# Minibinder variants against a Mce-associated membrane protein

The target is a Mce-associated membrane protein from Nocardiaceae, possibly a single domain of it.

Target sequence: MAAGVLGVKAFSDWQTTEAAAARDVAILDAAAQMATNLVSLGHQSVDEDLEKISDGTTGPIHDQLSASVLGFVDVLNEGQVESTGEVKSAGIVDSTDDHATVLAAVTSTVKNTEAPDGEIRVYRMKMTLDLVEGRWLVSNVEFVA

Starting binder: MSRKRYPMTPIRRGLLRFVRNYLREHGGEMSEEEREILREAIRMLEDPYASPREIKRALREAVERGVINLAPSRAIFEIALPN

Co-folded model of the target and the binder:
Amino acid sequence: MAAGVLGVKAFSDWQTTEAAAARDVAILDAAAQMATNLVSLGHQSVDEDLEKISDGTTGPIHDQLSASVLGFVDVLNEGQVESTGEVKSAGIVDSTDDHATVLAAVTSTVKNTEAPDGEIRVYRMKMTLDLVEGRWLVSNVEFVA
Amino acid sequence: MSRKRYPMTPIRRGLLRFVRNYLREHGGEMSEEEREILREAIRMLEDPYASPREIKRALREAVERGVINLAPSRAIFEIALPN
Repeated sequence: MAAGVLGVKAFSDWQTTEAAAARDVAILDAAAQMATNLVSLGHQSVDEDLEKISDGTTGPIHDQLSASVLGFVDVLNEGQVESTGEVKSAGIVDSTDDHATVLAAVTSTVKNTEAPDGEIRVYRMKMTLDLVEGRWLVSNVEFVA
Repeated sequence: MSRKRYPMTPIRRGLLRFVRNYLREHGGEMSEEEREILREAIRMLEDPYASPREIKRALREAVERGVINLAPSRAIFEIALPN
């Protein structure tokens, strides 16, 4: 009796710990992918790049992206902009079963007609994410100092 | 000491076109104060004495004030103009 009860509790505790860790991984992966995508834009891949951003979003920013993407093409084309992002660190500020806030530090290497040799840019982003039909999607992005 | 002049680069021209189009397409949904924030950004983009850094700050403000409310726009302004 007692050994069976302790075994069930130990297994349940292990499952709870593994579920929370899996949730954290999913949140951080979604946030890191979005942080990378937001600063990884190329003038020859604009439509694909913006689609990646849109596919990772939910709520009002998702709707707005679907309606207003064409103006960005001109900016990227005029400058022959190429930017490749890399997340340096990310951390969960808080989370629930279906909502999370993540801070991320991101760099990009940016090349354009005014900086053909490339420049390093540093960004900090605060993102909120919601769980929607099994996927963590970004509902807000704020660039912070 | 003469004031430094900044050329109308291709990127700057593209940003000017973007902000003008955004104001045209969304201006009816804005308050007069919000429209004036965009008009000031346009004037700065047209001004040969406005530095890229000053222009970038004006565009950041438009995003932070919610006047330009598109998630990738802040990133595009950050990567299009020098620090």

All structures and binding effects here are computed predictions, not experimental findings.

## P to L at position 72, R to Q at position 74

In the binder's fourth helix, P72 rests against target L50, L65 and F72, and R74 against target F143. The two changes seem to help predicted binding, and this variant becomes the working design.

L72 keeps proline's partners and adds target I53, Q74 stays on F143, and binder I76 now meets target L76. Leucine probably fills this hydrophobic pocket better, though either change could contribute.

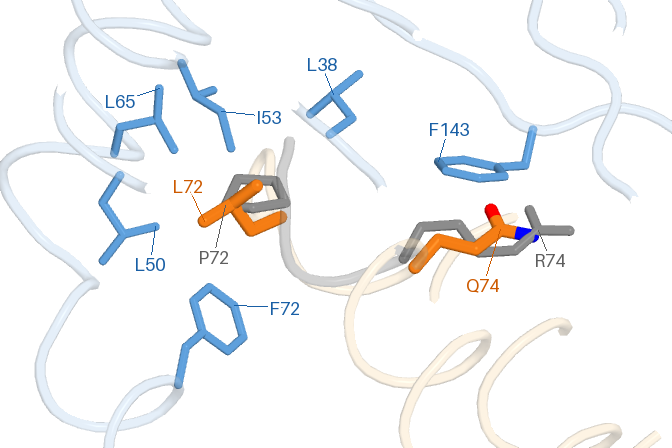
P to L at position 72 and R to Q at position 74 near target L50, I53, L65, F72 and F143, with old side chains gray, new ones orange and target residues blue. In every panel, a dashed line is a polar contact in that particular model; only those that persist from model to model count as bonds in the text.

## L to Q at position 72, L to F at position 81

Binder L72 occupies that pocket, while L81, in the final loop, makes a backbone hydrogen bond to target R121. With both changes, predicted binding comes out far weaker than for the working design, which stays.

The variant has no reliable pose, so its contacts are unknown. Burying a polar amide among hydrophobic side chains could be costly, but F81 may share responsibility.

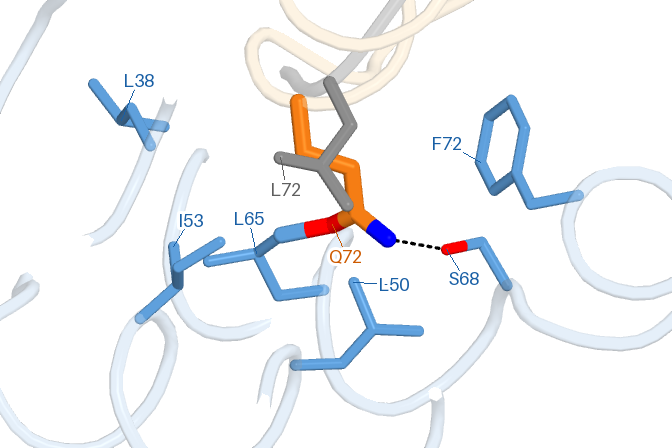
L to Q at position 72, with target L50, I53, L65 and F72.

## S to D at position 73, L to I at position 81

Binder S73 lies against target F72, and L81 bonds to target R121. This variant is predicted to underperform the working design and is dropped.

I81 keeps the backbone bond, but D73 finds no stable partner. Binder A71 loses its backbone hydrogen bond to target Q64, and L72 loses target I53. A carboxylate may be unwelcome beside an aromatic ring.

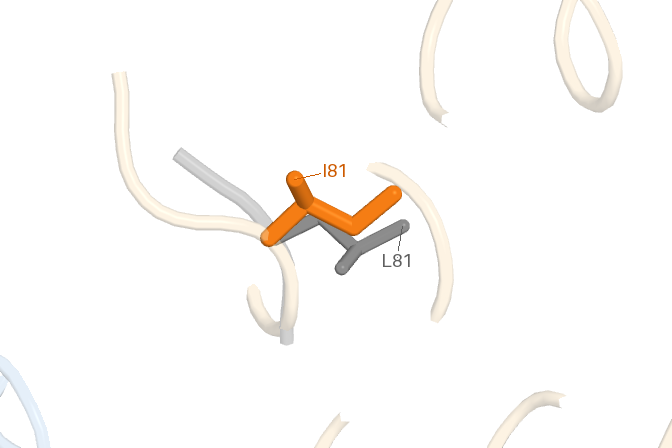
L to I at position 81, with no target residue near enough to draw.

## I to H at position 11, I to M at position 76

Binder I11, in the first helix, touches target G79, N112 and E114, while I76 covers target F72, V75 and L76. These changes may render the binder far less potent in the model, and neither is kept.

Both new residues retain their partners, although binder T9 loses its hydrogen bond to target E114. The contacts do not readily explain so large a decline.

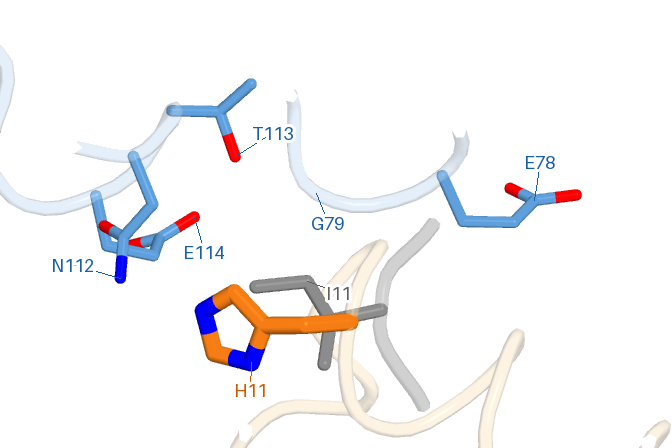
I to H at position 11, with target G79, N112 and E114.

## Q to I at position 74, A to F at position 80

Binder Q74 rests on target F143, and A80, at the end of the same helix, grazes target V75 and N112. For this variant, predicted binding probably deteriorates sharply, so the working design stands.

The pose shifts, with I74 on target L38 and F80 on target V75, L76 and V81. The ring may be too bulky to fit without displacing the helix, though leaving F143 could also matter.

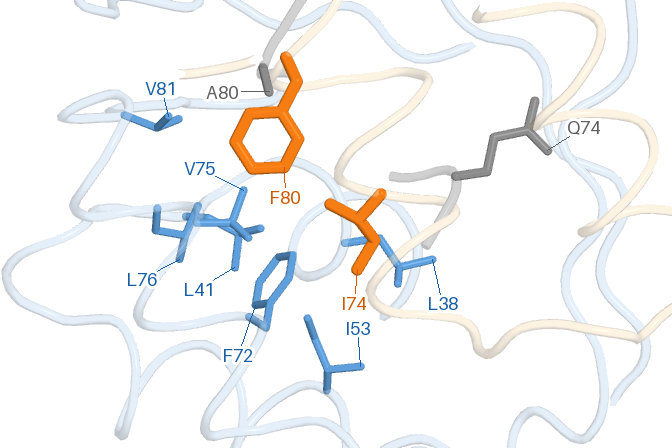
Q to I at position 74 and A to F at position 80, with target L38, V75, L76 and V81.

## P to L at position 10, L to M at position 70

Binder P10 touches target E78, and L70, in the loop before the fourth helix, touches target S68 and F72. The changes seem to hurt predicted binding and are discarded.

L10 and M70 meet the same partners as before, leaving the result unexplained by contacts.

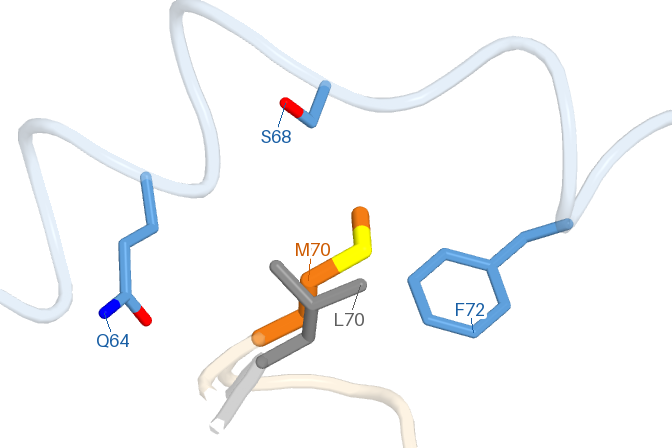
L to M at position 70, with target Q64, S68 and F72.

## I to A at position 68, L to P at position 72

Binder I68 is a loop residue without a lasting target contact, whereas L72 fills the hydrophobic pocket. With these changes, computed binding comes out weaker than for the working design, which is retained.

A68 only brushes target Q64. P72 touches target I61 and L65 but gives up L50, I53 and F72. Proline probably underfills the pocket, consistent with leucine contributing to the earlier gain.

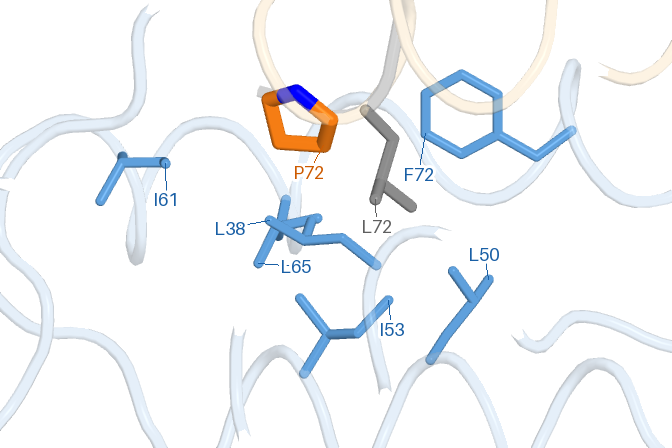
L to P at position 72, with target L50, I53, I61, L65 and F72.

## L to K at position 70, L to F at position 81

Binder L70 lies on target S68 and F72, and L81 bonds to target R121. The variant is predicted to fall far short of the working design and is set aside.

F81 keeps the backbone bond, while K70 merely skims target Q64, A67 and S68. Binder A71 loses target Q64 and L65, and L72 loses target I53. A long, charged side chain may unsettle the helix's start, but F81 confounds that reading.

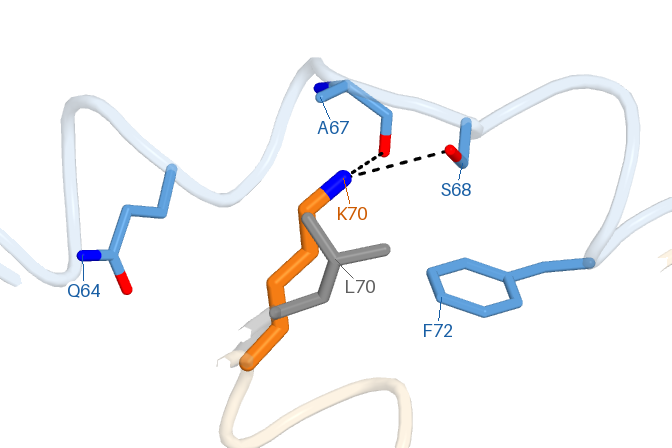
L to K at position 70, with target Q64, A67, S68 and F72.

## L to E at position 15, P to V at position 52

Binder L15, in the first helix, presses on target V75, while P52, in the third, has no regular target partner. The changes may make the binder much less potent in the model and are not adopted.

E15 hardly reaches V75, and V52 still has no partner. Replacing a hydrophobic contact with a charge is a plausible cause, although position 52 could affect the binder's fold.

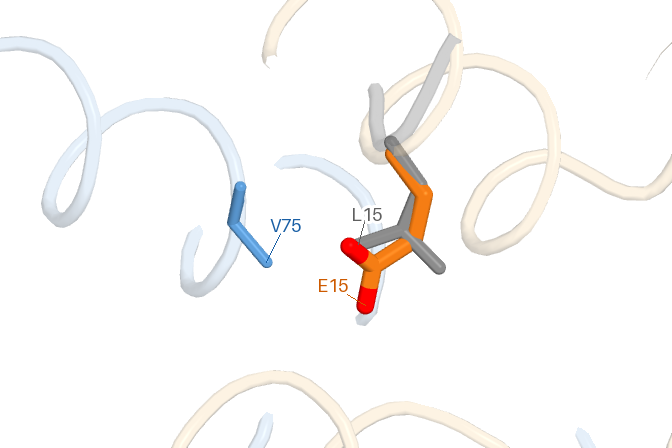
L to E at position 15, with target V75.

## N to H at position 69, A to E at position 71

Binder N69, in the loop, and A71, starting the fourth helix, make backbone hydrogen bonds to target Q64. A71 also touches target I61 and L65. For this variant, modelled binding probably deteriorates, and the working design remains.

Both bonds disappear. H69 grazes Q64, E71 lies against target I61 and V141, and binder L72 loses target I53. Those nonpolar neighbours likely offer glutamate little compensation for shedding water.

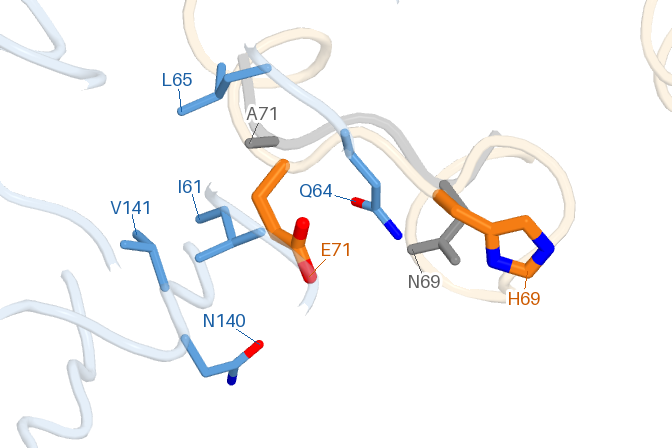
N to H at position 69 and A to E at position 71, with target I61, Q64, L65 and V141.

## I to F at position 11, A to L at position 71

Binder I11 contacts target G79, N112 and E114, and A71 contacts target I61, Q64 and L65. The changes seem to hurt predicted binding greatly, so both are dropped.

F11 trades N112 and E114 for target V75 and V81. L71 reaches target L38, I61 and V141, but binder L72 loses target I53 and I76 loses target V75. The larger side chains may push their neighbours out of place.

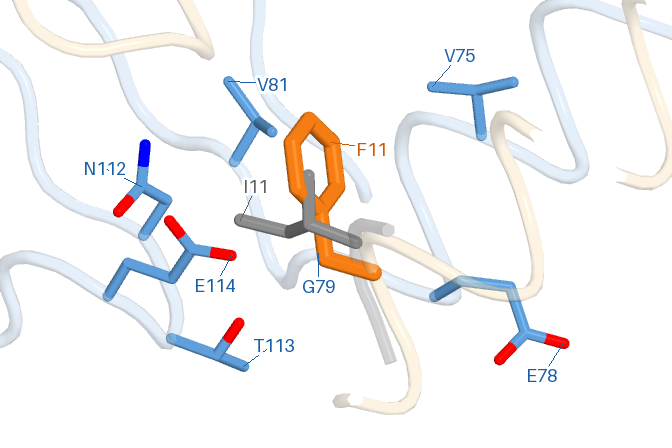
I to F at position 11, with target V75, G79, V81, N112 and E114.

## L to Q at position 15, L to F at position 81

Binder L15 covers target V75, and L81 bonds to target R121. With these changes, predicted binding comes out far weaker, leaving the working design unchanged.

Q15 scarcely meets V75, much like glutamate, suggesting that this site needs a hydrophobic side chain. F81 keeps the backbone bond, but every variant carrying it fares badly, so it may also contribute.

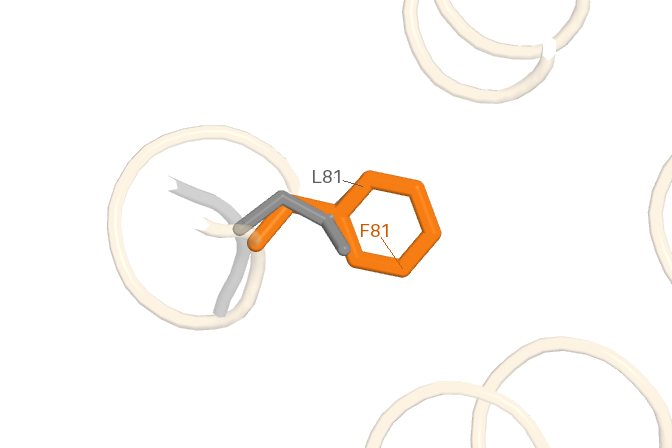
L to F at position 81, with no target residue close enough to show.

## L to S at position 70, A to V at position 71

Binder L70 rests on target S68 and F72, while A71 touches target I61 and L65 and bonds to Q64. This variant is predicted to outbind the working design and replaces it.

S70 hydrogen-bonds to target S68, V71 settles against target L38 and V141, and binder L72 adds target S68 and V69. The Q64 bond and one from binder E78 to target R121 are lost, so neither appears essential. A small polar residue beside a compact hydrophobic one may seat the helix better, though their effects cannot be separated.

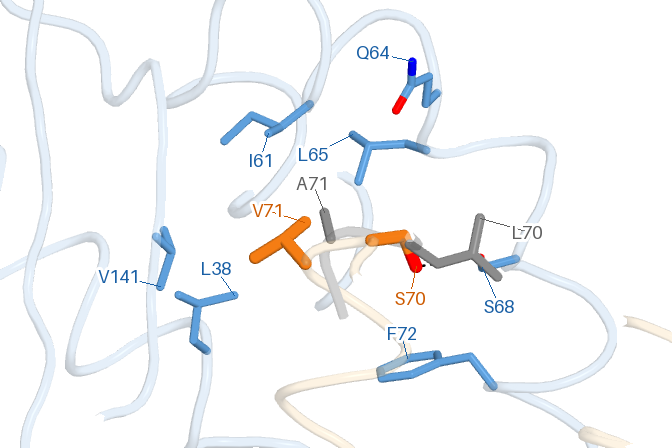
L to S at position 70 and A to V at position 71, with target L38, S68 and V141.

## R to K at position 13, L to Q at position 81

Binder R13, in the first helix, forms a salt bridge with target E78, and L81 bonds to target R121. These changes may render the binder less potent in the model and are left behind.

K13 loses the bridge, Q81 keeps the backbone bond, and binder N83 gains a hydrogen bond to R121. The decline could reflect the missing bridge or a role for leucine that the contacts do not reveal.

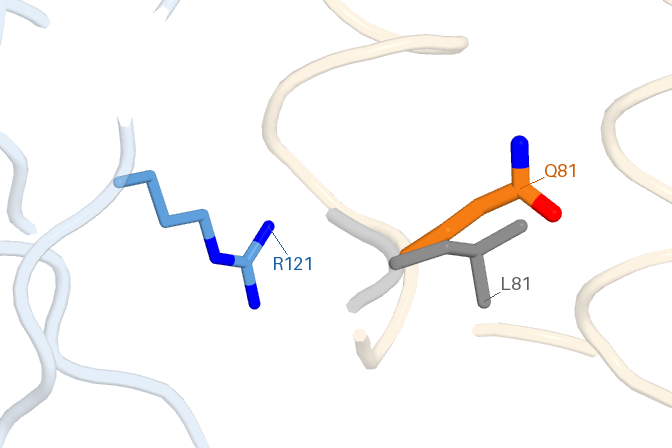
L to Q at position 81, with target R121.

## G to A at position 14, A to V at position 80

Binder G14, in the first helix, only skims target D74, V75 and E78, and A80 skims target V75, N112 and R121. For this variant, predicted binding probably improves, and it becomes the working design.

A14 now fits against D74, V75 and E78, and V80 against V75. Small additions likely close gaps, and alanine also favors a helix more than glycine does. The gain comes even though binder R13 and R17 lose their salt bridges to target E78.

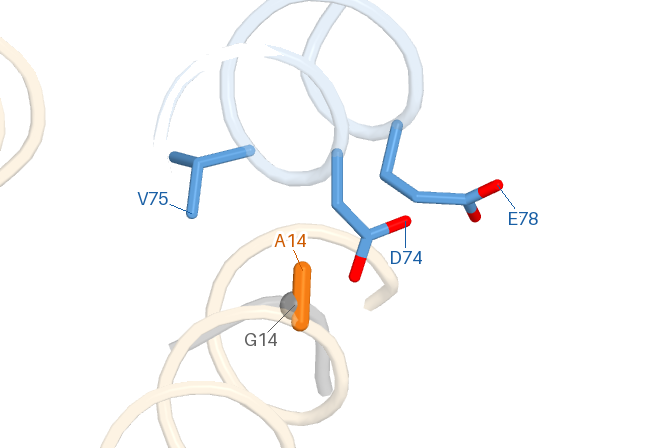
G to A at position 14, with target D74, V75 and E78.

## V to I at position 80, P to R at position 82

Binder V80 sits on target V75, and P82, in the final loop, brushes target R121. The changes seem to hurt predicted binding and are not kept.

R82 gains a hydrogen bond to the backbone of target E114 and a salt bridge with target E119. However, I80 moves to target V81, and binder L72 loses target L65 and S68. Isoleucine may already be too large here, and exposed polar contacts may not repay the disturbed packing.

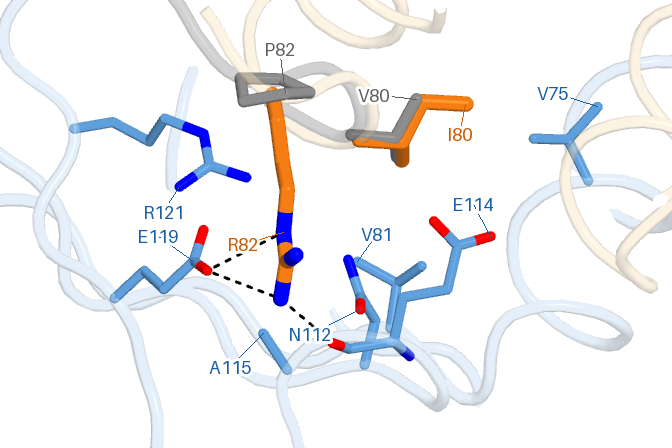
V to I at position 80 and P to R at position 82, with target V75, V81, E114 and E119.

## L to A at position 72, E to Q at position 78

Binder L72 contacts target L50, I53, L65, S68, V69 and F72, while E78, in the same helix, rests on target Y123 and F143. With these changes, predicted binding comes out far weaker, and the working design stays.

A72 only grazes L50 and L65, and binder S70 and S73 lose their hydrogen bonds to target S68. Q78 keeps Y123 and trades F143 for a backbone bond to target R121. The emptied pocket is the likeliest cause, though it is not tested alone.

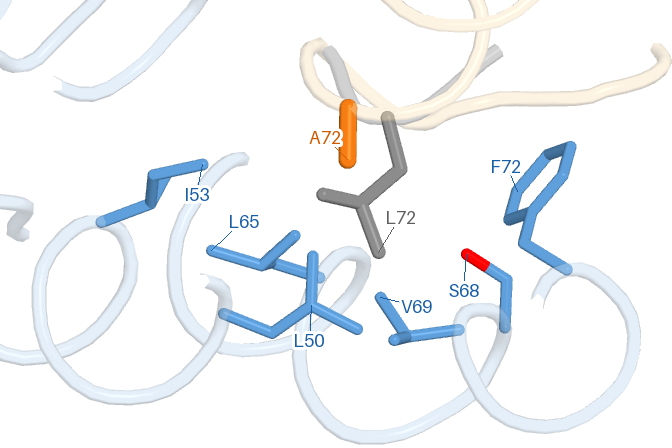
L to A at position 72, with target L50, I53, L65, S68, V69 and F72.

## What this target wants

The best design carries A14, S70, V71, L72, Q74 and V80, and is predicted to bind far better than the starting binder.

Final sequence: MSRKRYPMTPIRRALLRFVRNYLREHGGEMSEEEREILREAIRMLEDPYASPREIKRALREAVERGVINSVLSQAIFEIVLPN

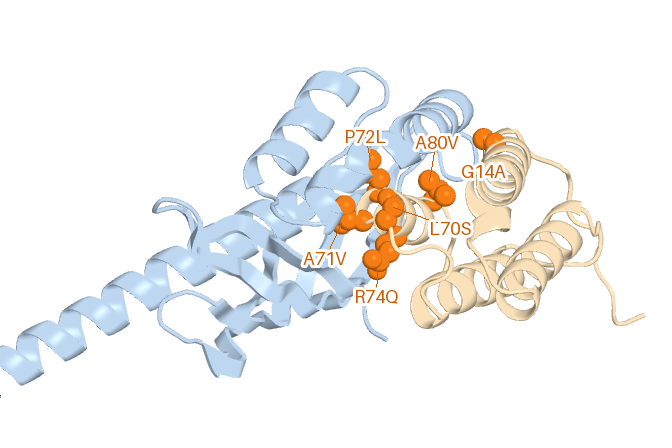
The whole final complex, with the target pale blue, the binder pale orange and side chains that differ from the start as orange spheres.

The binder's fourth helix carries most of the modelled interface. The predictions favor leucine at 72, filling the pocket around target L50, I53, L65 and F72, and compact valines at 71 and 80. Binder I76 covers target F72, V75 and L76, while I79 reaches target V39, L41, V110 and Y123. Neutral polar residues suit the edges: binder S70 and S73 hydrogen-bond to target S68, and Q74 to the backbone of target V141 and F143.

In the first helix, the predictions favor isoleucine at 11, alanine at 14 and leucine at 15, with the last two meeting target V75. Binder R17 pairs with target D74. Leucine remains preferred at 81, although its contact is through the backbone.

Because changes always come in pairs, individual preferences are inferences. The predictions argue against smaller or polar residues at binder position 72, polar ones at 15, charges at 70, 71 or 73, aromatic rings at 11 or 81, and anything larger than valine at 71 or 80.